Mutating an antibody Fv against a Lar family restriction alleviation protein

The target is a restriction alleviation protein of the Lar family: MTTRRILLKPNDKIRPCPKCGQNTEFTIHSAQVAEDLCEVWAECKCGHEPDSGDRFEDVFGGVDDGNVQVALSCWNDAFASA

The starting Fv has a heavy chain (HC) and a light chain (LC), each numbered sequentially: VH: QVQLVQSGAEVKKPGASVKVSCKASGYDFTNYYAHWVRQAPGQGLEWMGETYFGKDATTYNEKFKGKATMTRDTSTSTAYMELSSLRSEDTAVYYCTIEHELYIDKQYWGQGTLVTVSS VL: DIVMTQTPLSLSVTPGQPASISCRSSQSLVNDNGDQYLEWYLQKPGQSPKLLIYKVSDRFSGVPDRFSGSGSGTDFTLKISRVEAEDVGVYYCFQILEDPLTFGQGTKLEIK

Modelled complex:
């Protein structure tokens, strides 16, 4: 399991956490869930995170800038109209 | 490691122009802004404007429109600021700083460039 | 333009004592999401400015926890719980809500 803490500028692009309302501090996780499969997702600083079905799936995983962007996109999709 | 290196100090006469460079090394900076900040001797900081590396998009502090021209070269990761029609009150240290468009913790400062305008 | 006003402009502090710097903006720095667009910078003698605090109260990476920021709307404060010799320099508040981005006048911190 690999993690990366990210600190975003004030913005209106990332949906506020449905639990605590903040949208600038996340931990990005990458965890291997099968031989050739990783889940990559954003966790709010309060601990709220998308369910397994709402996470990015990637063969290699990791927390590079590309995977951070996709994890945040999945965050937005998971909590649309929450 | 990210390094920002600005061009060396300049001494100019009134009416001349100067072009200050700010070269960033270590990474791809297409998703970064370059900002320019002025500090006259013994004075505070003043924001002059910004240029986005990803495309030619520049925003000026109105006070410096016509005085400053900010450009960038993405192939060399270098930001430029040209000051025209120099006057003695343009004597200052000019800093560049680059920052990521999204991440607050990706911010870097150059060492500053002293421009002295004297007759 | 948003005017940023710092007080005091200079202060001299005995090592180990607290320090407090005030910053007032001419208009609210709150965005539509409730975030506040206020930063604090320190320029040590002979150095470039460096970010200390963003979003009013969040410490930048590597900044000691004796530095804290507070405030809301138009009134903001930077506090140093116990001043050390390495804290000397000029402190600036900075707003990033709207162009032109603007600094306060600076507060020079000296050791007695």
């Amino acid at each position: 399991m690999t993690t990366r803490r990210i600190l975003l500028k004030p913005n209106d692009k990332i949906r506020p956490c449905p639990k605590c309302g903040q949208n600038t501090e996340f931990t990005i996780h990458s965890a291997q869930v099968a031989e050739d499969l990783c889940e990559v997702w954003a966790e709010c600083k309060c601990g709220h995170e998308p369910d397994s079905g709402d996470r990015f799936e990637d063969v290699f995983g990791g927390v590079d800038d590309g995977n951070v962007q996709v994890a945040l996109s999945c965050w937005n999709d998971a909590f649309a109209s929450a | 490691q990210v390094q920002l290196v600005q061009s060396g100090a300049e001494v100019k006469k009134p009416g001349a122009s100067v072009k200050v460079s700010c070269k960033a090394s270590g990474y791809d900076f297409t998703n970064y802004y370059a900002h320019w900040v002025r500090q006259a001797p013994g004075q505070g900081l003043e924001w002059m404007g910004e240029t986005y590396f990803g495309k030619d998009a520049t925003t000026y502090n109105e006070k410096f429109k016509g005085k400053a021209t900010m450009t960038r070269d993405t192939s060399t990761s270098t930001a430029y600021m040209e000051l025209s029609s120099l006057r003695s009150e343009d004597t200052a240290v000019y800093y560049c700083t680059i920052e990521h468009e999204l991440y607050i913790d990706k911010q870097y400062w150059g060492q500053g460039t002293l421009v002295t305008v004297s007759s | 333009d948003i005017v940023m006003t710092q007080t005091p402009l200079s202060l001299s502090v005995t090592p180990g004592q607290p320090a407090s710097i005030s910053c007032r903006s001419s208009q609210s720095l709150v965005n539509d999401n409730g975030d506040q667009y206020l930063e604090w910078y320190l320029q040590k003698p002979g150095q470039s400015p460096k970010l200390l605090i963003y979003k009013v109260s969040d410490r930048f990476s590597g900044v000691p926890d004796r530095f804290s920021g507070s405030g809301s709307g138009t009134d903001f404060t930077l506090k140093i719980s116990r001043v050390e010799a390495e804290d000397v320099g000029v402190y600036y508040c900075f707003q990033i809500l709207e162009d032109p981005l603007t600094f306060g006048q600076g507060t020079k911190l000296e050791i007695k």

Every structure and effect described here comes from computational prediction, not from measurement.

Following HC E101M, the complex with the target is predicted to be less stable than that of the starting design, our first reference. The glutamate sits in CDR-H3 and only grazes target K9. With methionine there, the binder cannot be placed on the target with confidence. So light a contact does not explain the loss, although removing a negative charge near a target lysine may contribute.

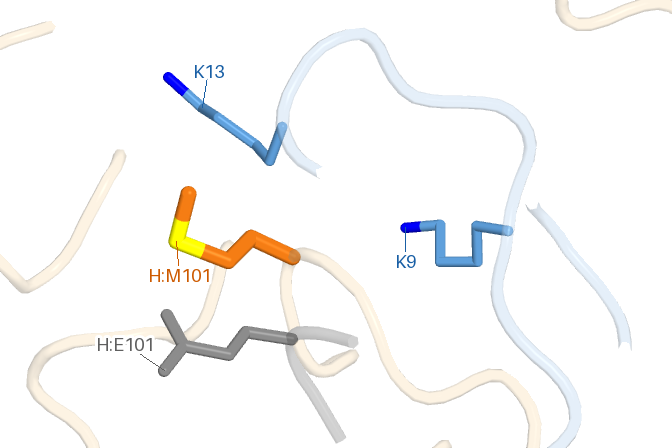
HC E101M, with the old side chain in gray, the new one in orange, and target K9 and K13 in blue. Each close-up shows one of several predicted models, with close polar atoms joined by dashes; the text follows the consensus of the predictions, so the two can differ.

The HC L102P mutant's predicted affinity sinks below that of the reference. This CDR-H3 leucine forms a main-chain hydrogen bond with the main chain of target K9, and the mutant has no reliable pose. Proline lacks an amide hydrogen and restricts the backbone, so it plausibly disrupts that pairing. Leucine stays.

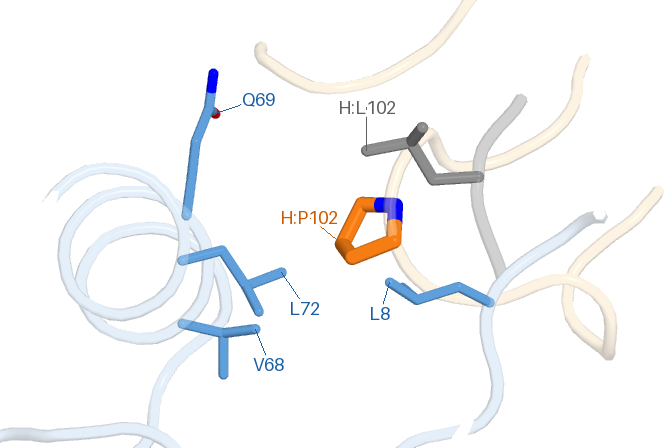
HC L102P, shown with target L8, V68, Q69 and L72.

As a variant of the reference, HC D105I is expected to be a weaker binder, and it is dropped. The aspartate, also in CDR-H3, makes only glancing contact with target L7, and isoleucine leaves the binding arrangement uncertain. The contacts offer no clear cause, but being near a target leucine is evidently not enough to make a position suit a hydrophobic side chain.

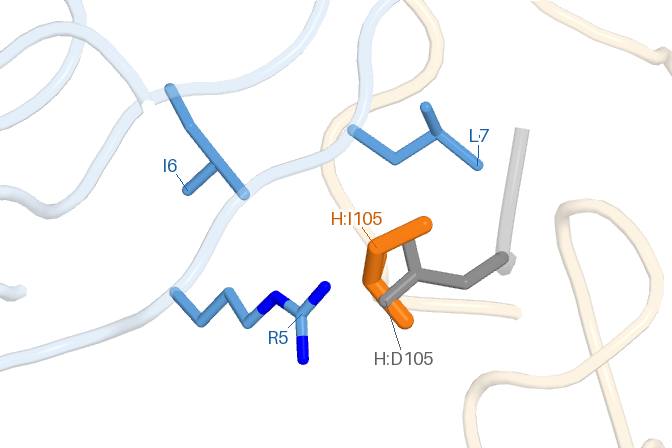
HC D105I, shown with target R5, I6 and L7.

Applied to this binder, LC Q36P is predicted to benefit binding, and the mutant becomes the reference. The glutamine in CDR-L1 has no consistent contact with the target, and the proline merely brushes target P10. The gains appear elsewhere: HC I104 now rests against target L8, and LC N31 hydrogen bonds to the backbone of target N11. Proline may hold the loop in a shape that positions other residues better.

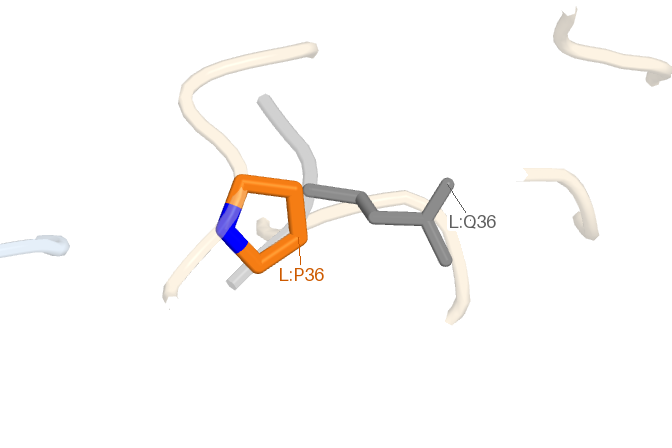
LC Q36P, with no target residue close enough to be drawn.

After HC I104V, the binder is predicted to bind tighter, so this mutation joins LC Q36P in the reference. Valine keeps the main-chain hydrogen bond from this CDR-H3 position to target L7 and the packing against target L7 and L8, but gives up packing on target K9. The pose shifts, bringing HC L102 against target N11 and I14, and HC Y103 against target L72. The new LC N31 hydrogen bond disappears, as does the contact of LC K55 with target P10. A side chain one carbon smaller seems to let its neighbors settle more fully onto the target.

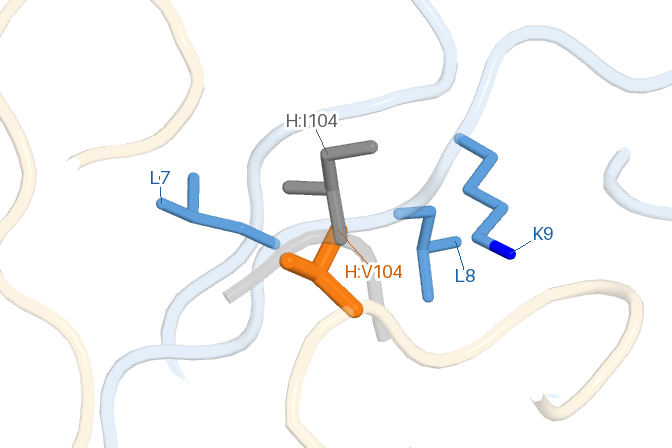
HC I104V, shown with target L7, L8 and K9.

For HC L102F, the prediction is greatly reduced binding. In the reference, the leucine fits against target L8, N11 and I14 while its backbone pairs with target K9. Phenylalanine yields no dependable pose and is not kept. It is hydrophobic too, but its broad, rigid ring probably does not fit the space that leucine occupies.

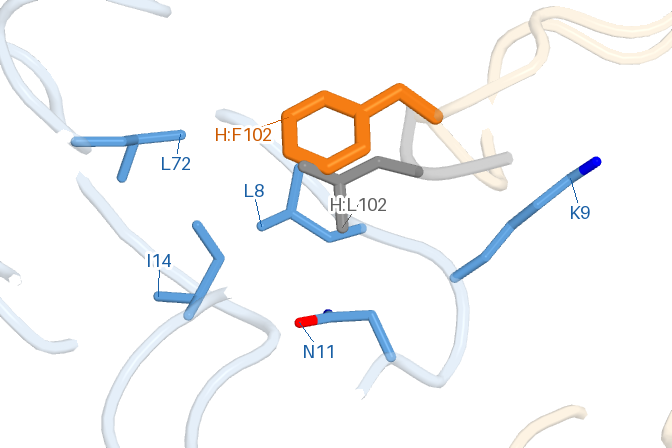
HC L102F, shown with target L8, K9, N11, I14 and L72.

Following LC K55E, the modelled complex is about equally stable, and the reference keeps its lysine. This charge reversal in CDR-L2 replaces a salt bridge to target E25 with packing against target P10. Nearby, LC D58 loses a salt bridge to target R5 and its contact with target L7. That all this costs so little suggests that these salt bridges add little net stability, as is common for charges exposed to water.

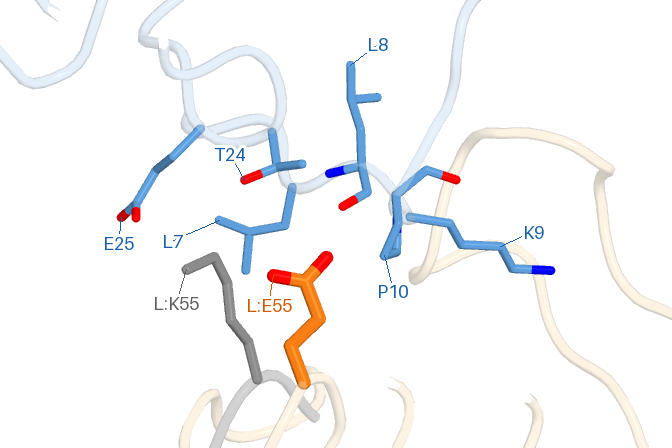
LC K55E, shown with target L7 through P10, T24 and E25.

The HC L102M mutant's computed affinity falls below that of the reference, so leucine again stays. Methionine preserves the backbone bond to target K9 and the packing on target L8, but reaches toward target Q69 instead of N11 and I14. As the pose moves, LC K55 regains target P10, while HC Y103 leaves target L72 and the salt bridges from HC K106 to target D65 and from LC D58 to target R5 break. Together with proline and phenylalanine, this suggests that the site selects leucine's shape and not simply a hydrophobic residue.

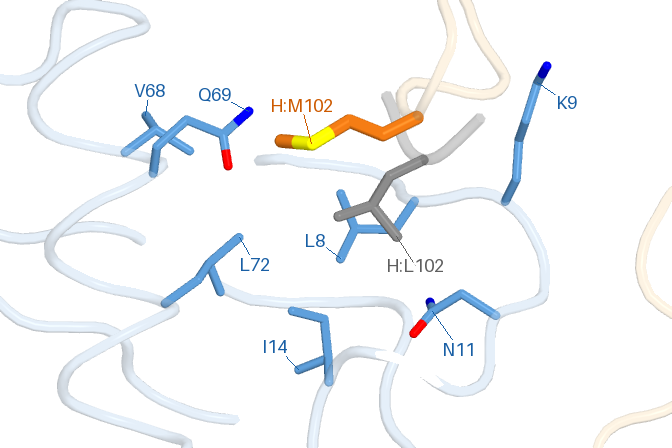
HC L102M, shown with target L8, K9, N11, I14, V68, Q69 and L72.

As a variant of the reference, LC V56A is predicted to be a stronger binder, and it is carried forward with LC Q36P + HC I104V. Neither valine nor alanine at this CDR-L2 position makes lasting contact with the target. Its neighbor LC K55, however, gains packing against target P10 and T24, while LC D58 lets go of target R5 and L7. The benefit is presumably indirect, with the smaller side chain allowing the loop to sit differently.

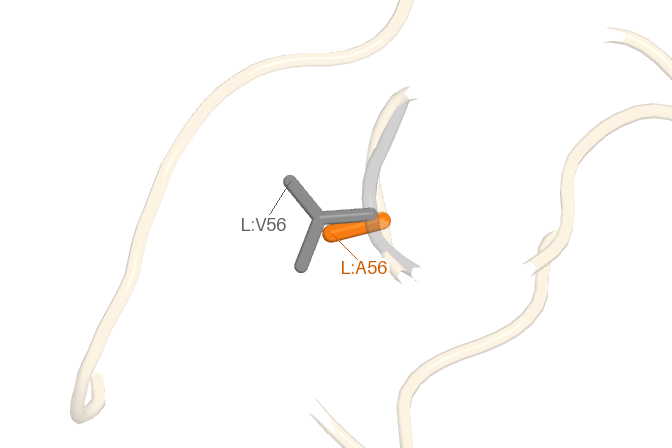
LC V56A, with the old binder laid onto the new pose and no target residue near enough to be drawn.

Applied to this binder, HC Y103S is predicted to be highly detrimental to binding, and it is discarded. The CDR-H3 tyrosine spans a hydrophobic patch formed by target I6 and L8 and the helical residues V68 and L72. Serine only skims target L7, L8 and K9. A small polar side chain cannot cover the same surface, which probably accounts for the size of the loss.

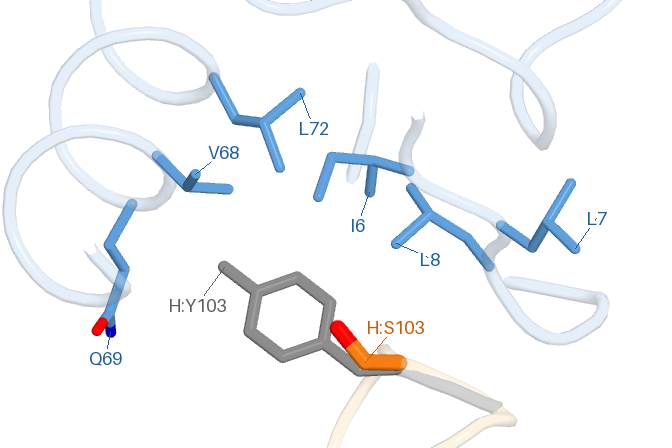
HC Y103S, shown with target I6, L7, L8, V68, Q69 and L72.

After HC K106N, the binder is expected to bind much more loosely, and the reference stands. This CDR-H3 lysine forms a salt bridge with target D65, though it also lies near the positive charge of target R4. Asparagine engages neither. HC V104 also loses packing on target K9, which it has regained in the current reference, and a new salt bridge from HC E101 to target K13 does not compensate. The attraction to D65 appears to outweigh any repulsion from R4.

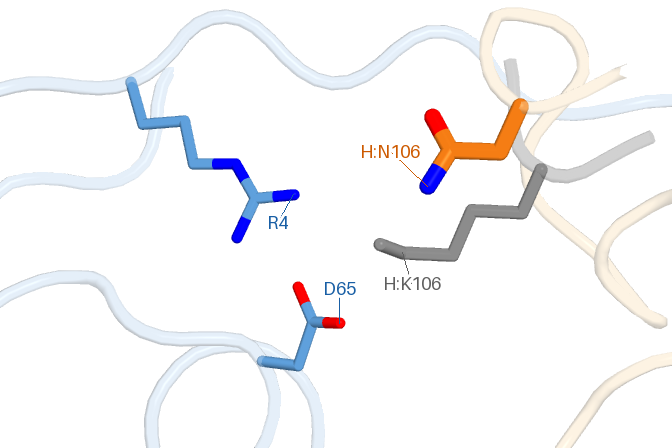
HC K106N, shown with target R4 and D65.

For HC K106L, the predicted effect is a large reduction in binding, so lysine is retained. Leucine cannot form the salt bridge to target D65, and no trustworthy pose emerges. With both a polar and a hydrophobic replacement faring badly, the likely requirement is lysine's positive charge, perhaps along with its reach. Comparison with LC K55 shows how much salt bridges can differ in apparent value.

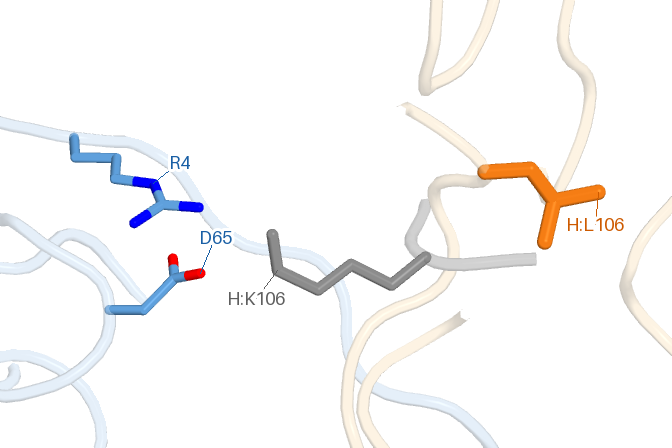
HC K106L, shown with target R4 and D65.

Following LC Y37L, the complex is predicted to be about as stable as before, and the reference is unchanged. The CDR-L1 tyrosine lies against target P10 and hydrogen bonds to the backbone of target N11, whereas leucine hardly reaches P10. LC D35 loses its packing on target P10, and LC K55 its packing on target P10 and T24, while framework residue LC Y54 gains contact with target K9. The contacts do not readily explain why so many losses are tolerated.

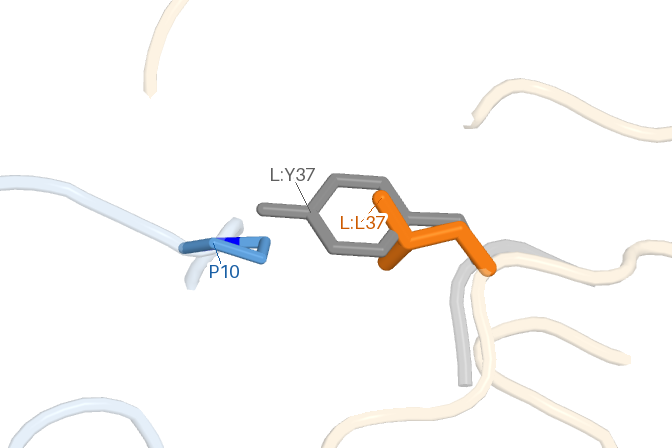
LC Y37L, with the old binder laid onto the new pose and target P10 drawn.

The LC Y37H mutant's predicted affinity drops far below that of the reference, and tyrosine stays. Histidine still lies against target P10 but lacks the hydrogen bond to target N11, and LC K55 loses its salt bridge to target E25. Neither loss is a sufficient explanation, since LC Y37L tolerates the first and LC K55E the second. One possibility is that this site accepts the largely nonpolar bulk of tyrosine or leucine better than a more polar ring.

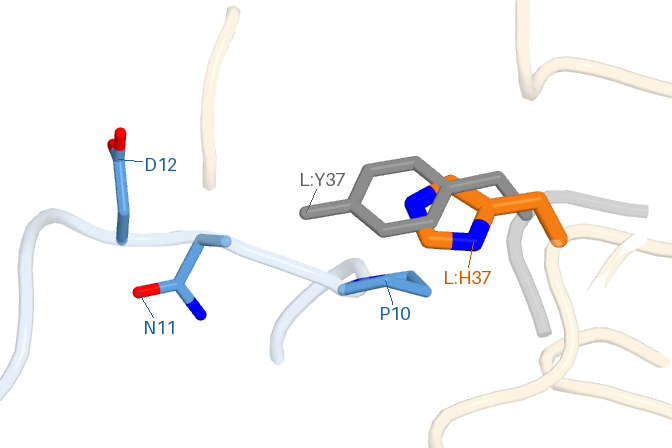
LC Y37H, shown with target P10, N11 and D12.

As a variant of the reference, HC E101Y is computed to be a much weaker binder, and it is set aside. Tyrosine packs against target K13, where glutamate has only a faint contact with target K9, so the contacts alone would suggest a gain. Both this mutation and the earlier methionine remove a negative charge beside target K9 and K13. The glutamate may therefore contribute through electrostatic attraction that needs no close packing.

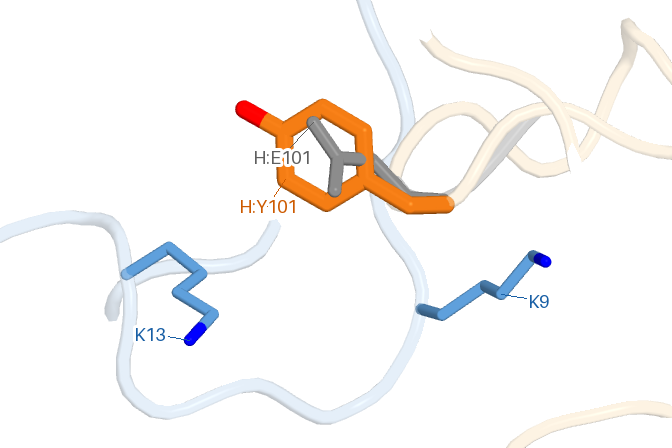
HC E101Y, shown with target K9 and K13.

Applied to this binder, HC V104T is predicted to harm binding severely, so valine remains. Valine pairs its backbone with that of target L7 and packs against target L7 and K9. Threonine still hydrogen bonds to the L7 backbone, but no longer through the same main-chain pairing, and its packing moves to target L8 and K9. The two side chains are nearly the same size, so the likely problem is a hydroxyl in a place that suits the hydrocarbon of valine or isoleucine.

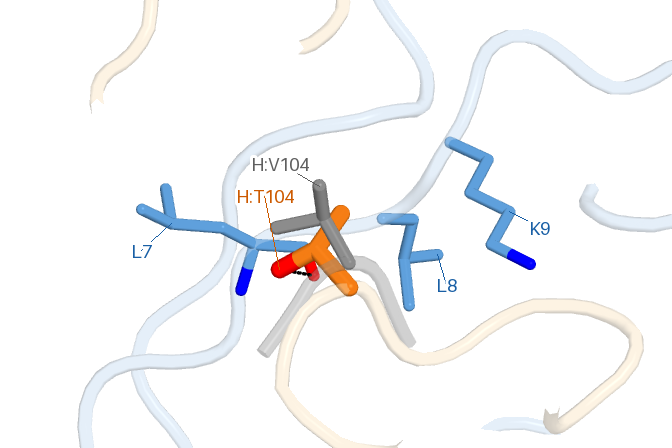
HC V104T, shown with target L7, L8 and K9.

After LC D35T, the binder is predicted to bind far more loosely, and the mutation is not adopted. Both aspartate and threonine at this CDR-L1 position rest against target P10, and the only other change is a new salt bridge from HC E101 to target K13. These contacts do not explain the result. Aspartate's charge or its influence on loop shape may matter.

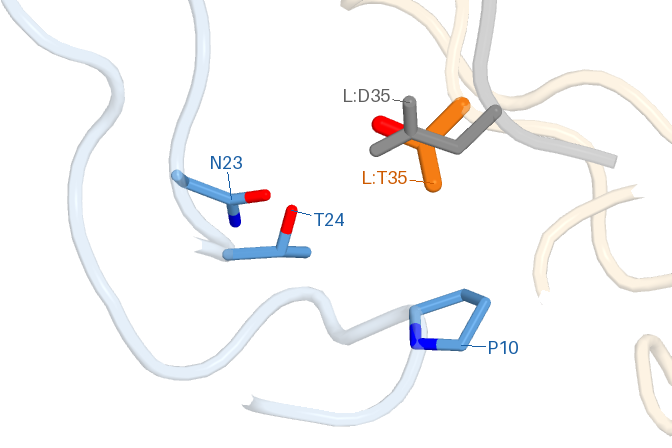
LC D35T, shown with target P10, N23 and T24.

For HC Y103P, the prediction is sharply reduced binding, and tyrosine is kept. Its packing on target I6, L8, V68 and L72 gives way to marginal contact with target L7 and L8. Proline may also strain the loop, but serine fares badly here too, so loss of the large aromatic side chain is the simplest shared explanation.

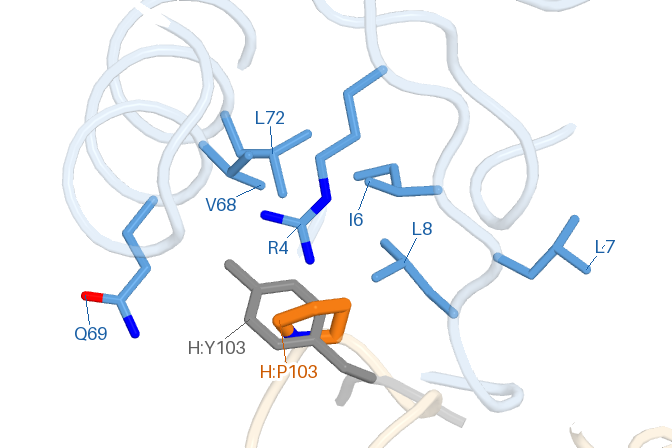
HC Y103P, shown with target R4, I6, L7, L8, V68, Q69 and L72.

The best design overall is LC Q36P + HC I104V + LC V56A. It is predicted to bind far better than the starting design, although confidence in its modelled interface is only moderate. Its sequence is: VH: QVQLVQSGAEVKKPGASVKVSCKASGYDFTNYYAHWVRQAPGQGLEWMGETYFGKDATTYNEKFKGKATMTRDTSTSTAYMELSSLRSEDTAVYYCTIEHELYVDKQYWGQGTLVTVSS VL: DIVMTQTPLSLSVTPGQPASISCRSSQSLVNDNGDPYLEWYLQKPGQSPKLLIYKASDRFSGVPDRFSGSGSGTDFTLKISRVEAEDVGVYYCFQILEDPLTFGQGTKLEIK

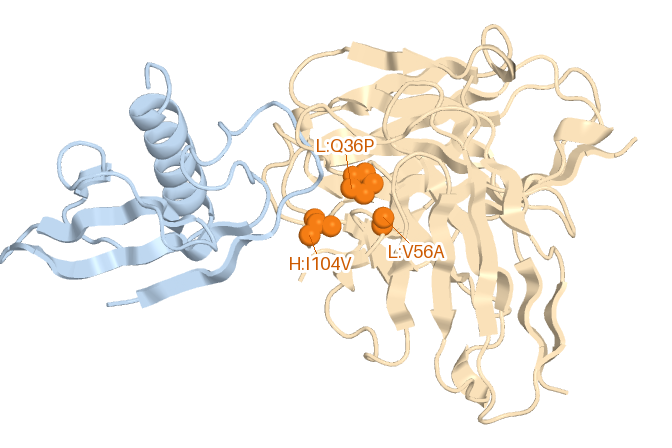
The whole final complex, with the target in pale blue, the binder in pale orange, and the side chains changed by LC Q36P + HC I104V + LC V56A as orange spheres.

The predictions favor a binder whose CDR-H3 runs along target L7 to K9, pairing backbone with backbone through HC positions 102 and 104. The preferred side chains are leucine at HC 102, tyrosine at HC 103 to cover target I6, L8, V68 and L72, and a small nonpolar valine at HC 104. Charges flank this core: HC E99, which is never mutated here, forms a salt bridge with target K9, HC K106 forms one with target D65, and the acidic HC E101 and D105 are favored despite little direct contact.

On the light chain, the predictions favor gathering LC D35, Y37 and K55 around target P10, apparently helped by proline at LC 36 and alanine at LC 56. Leucine at LC 37 and glutamate at LC 55 are tolerated without gain. They argue against histidine at LC 37, threonine at LC 35, proline at HC 102 or 103, reshaping HC L102, shrinking HC Y103, making HC 104 polar, and removing the charges at HC 101, 105 or 106.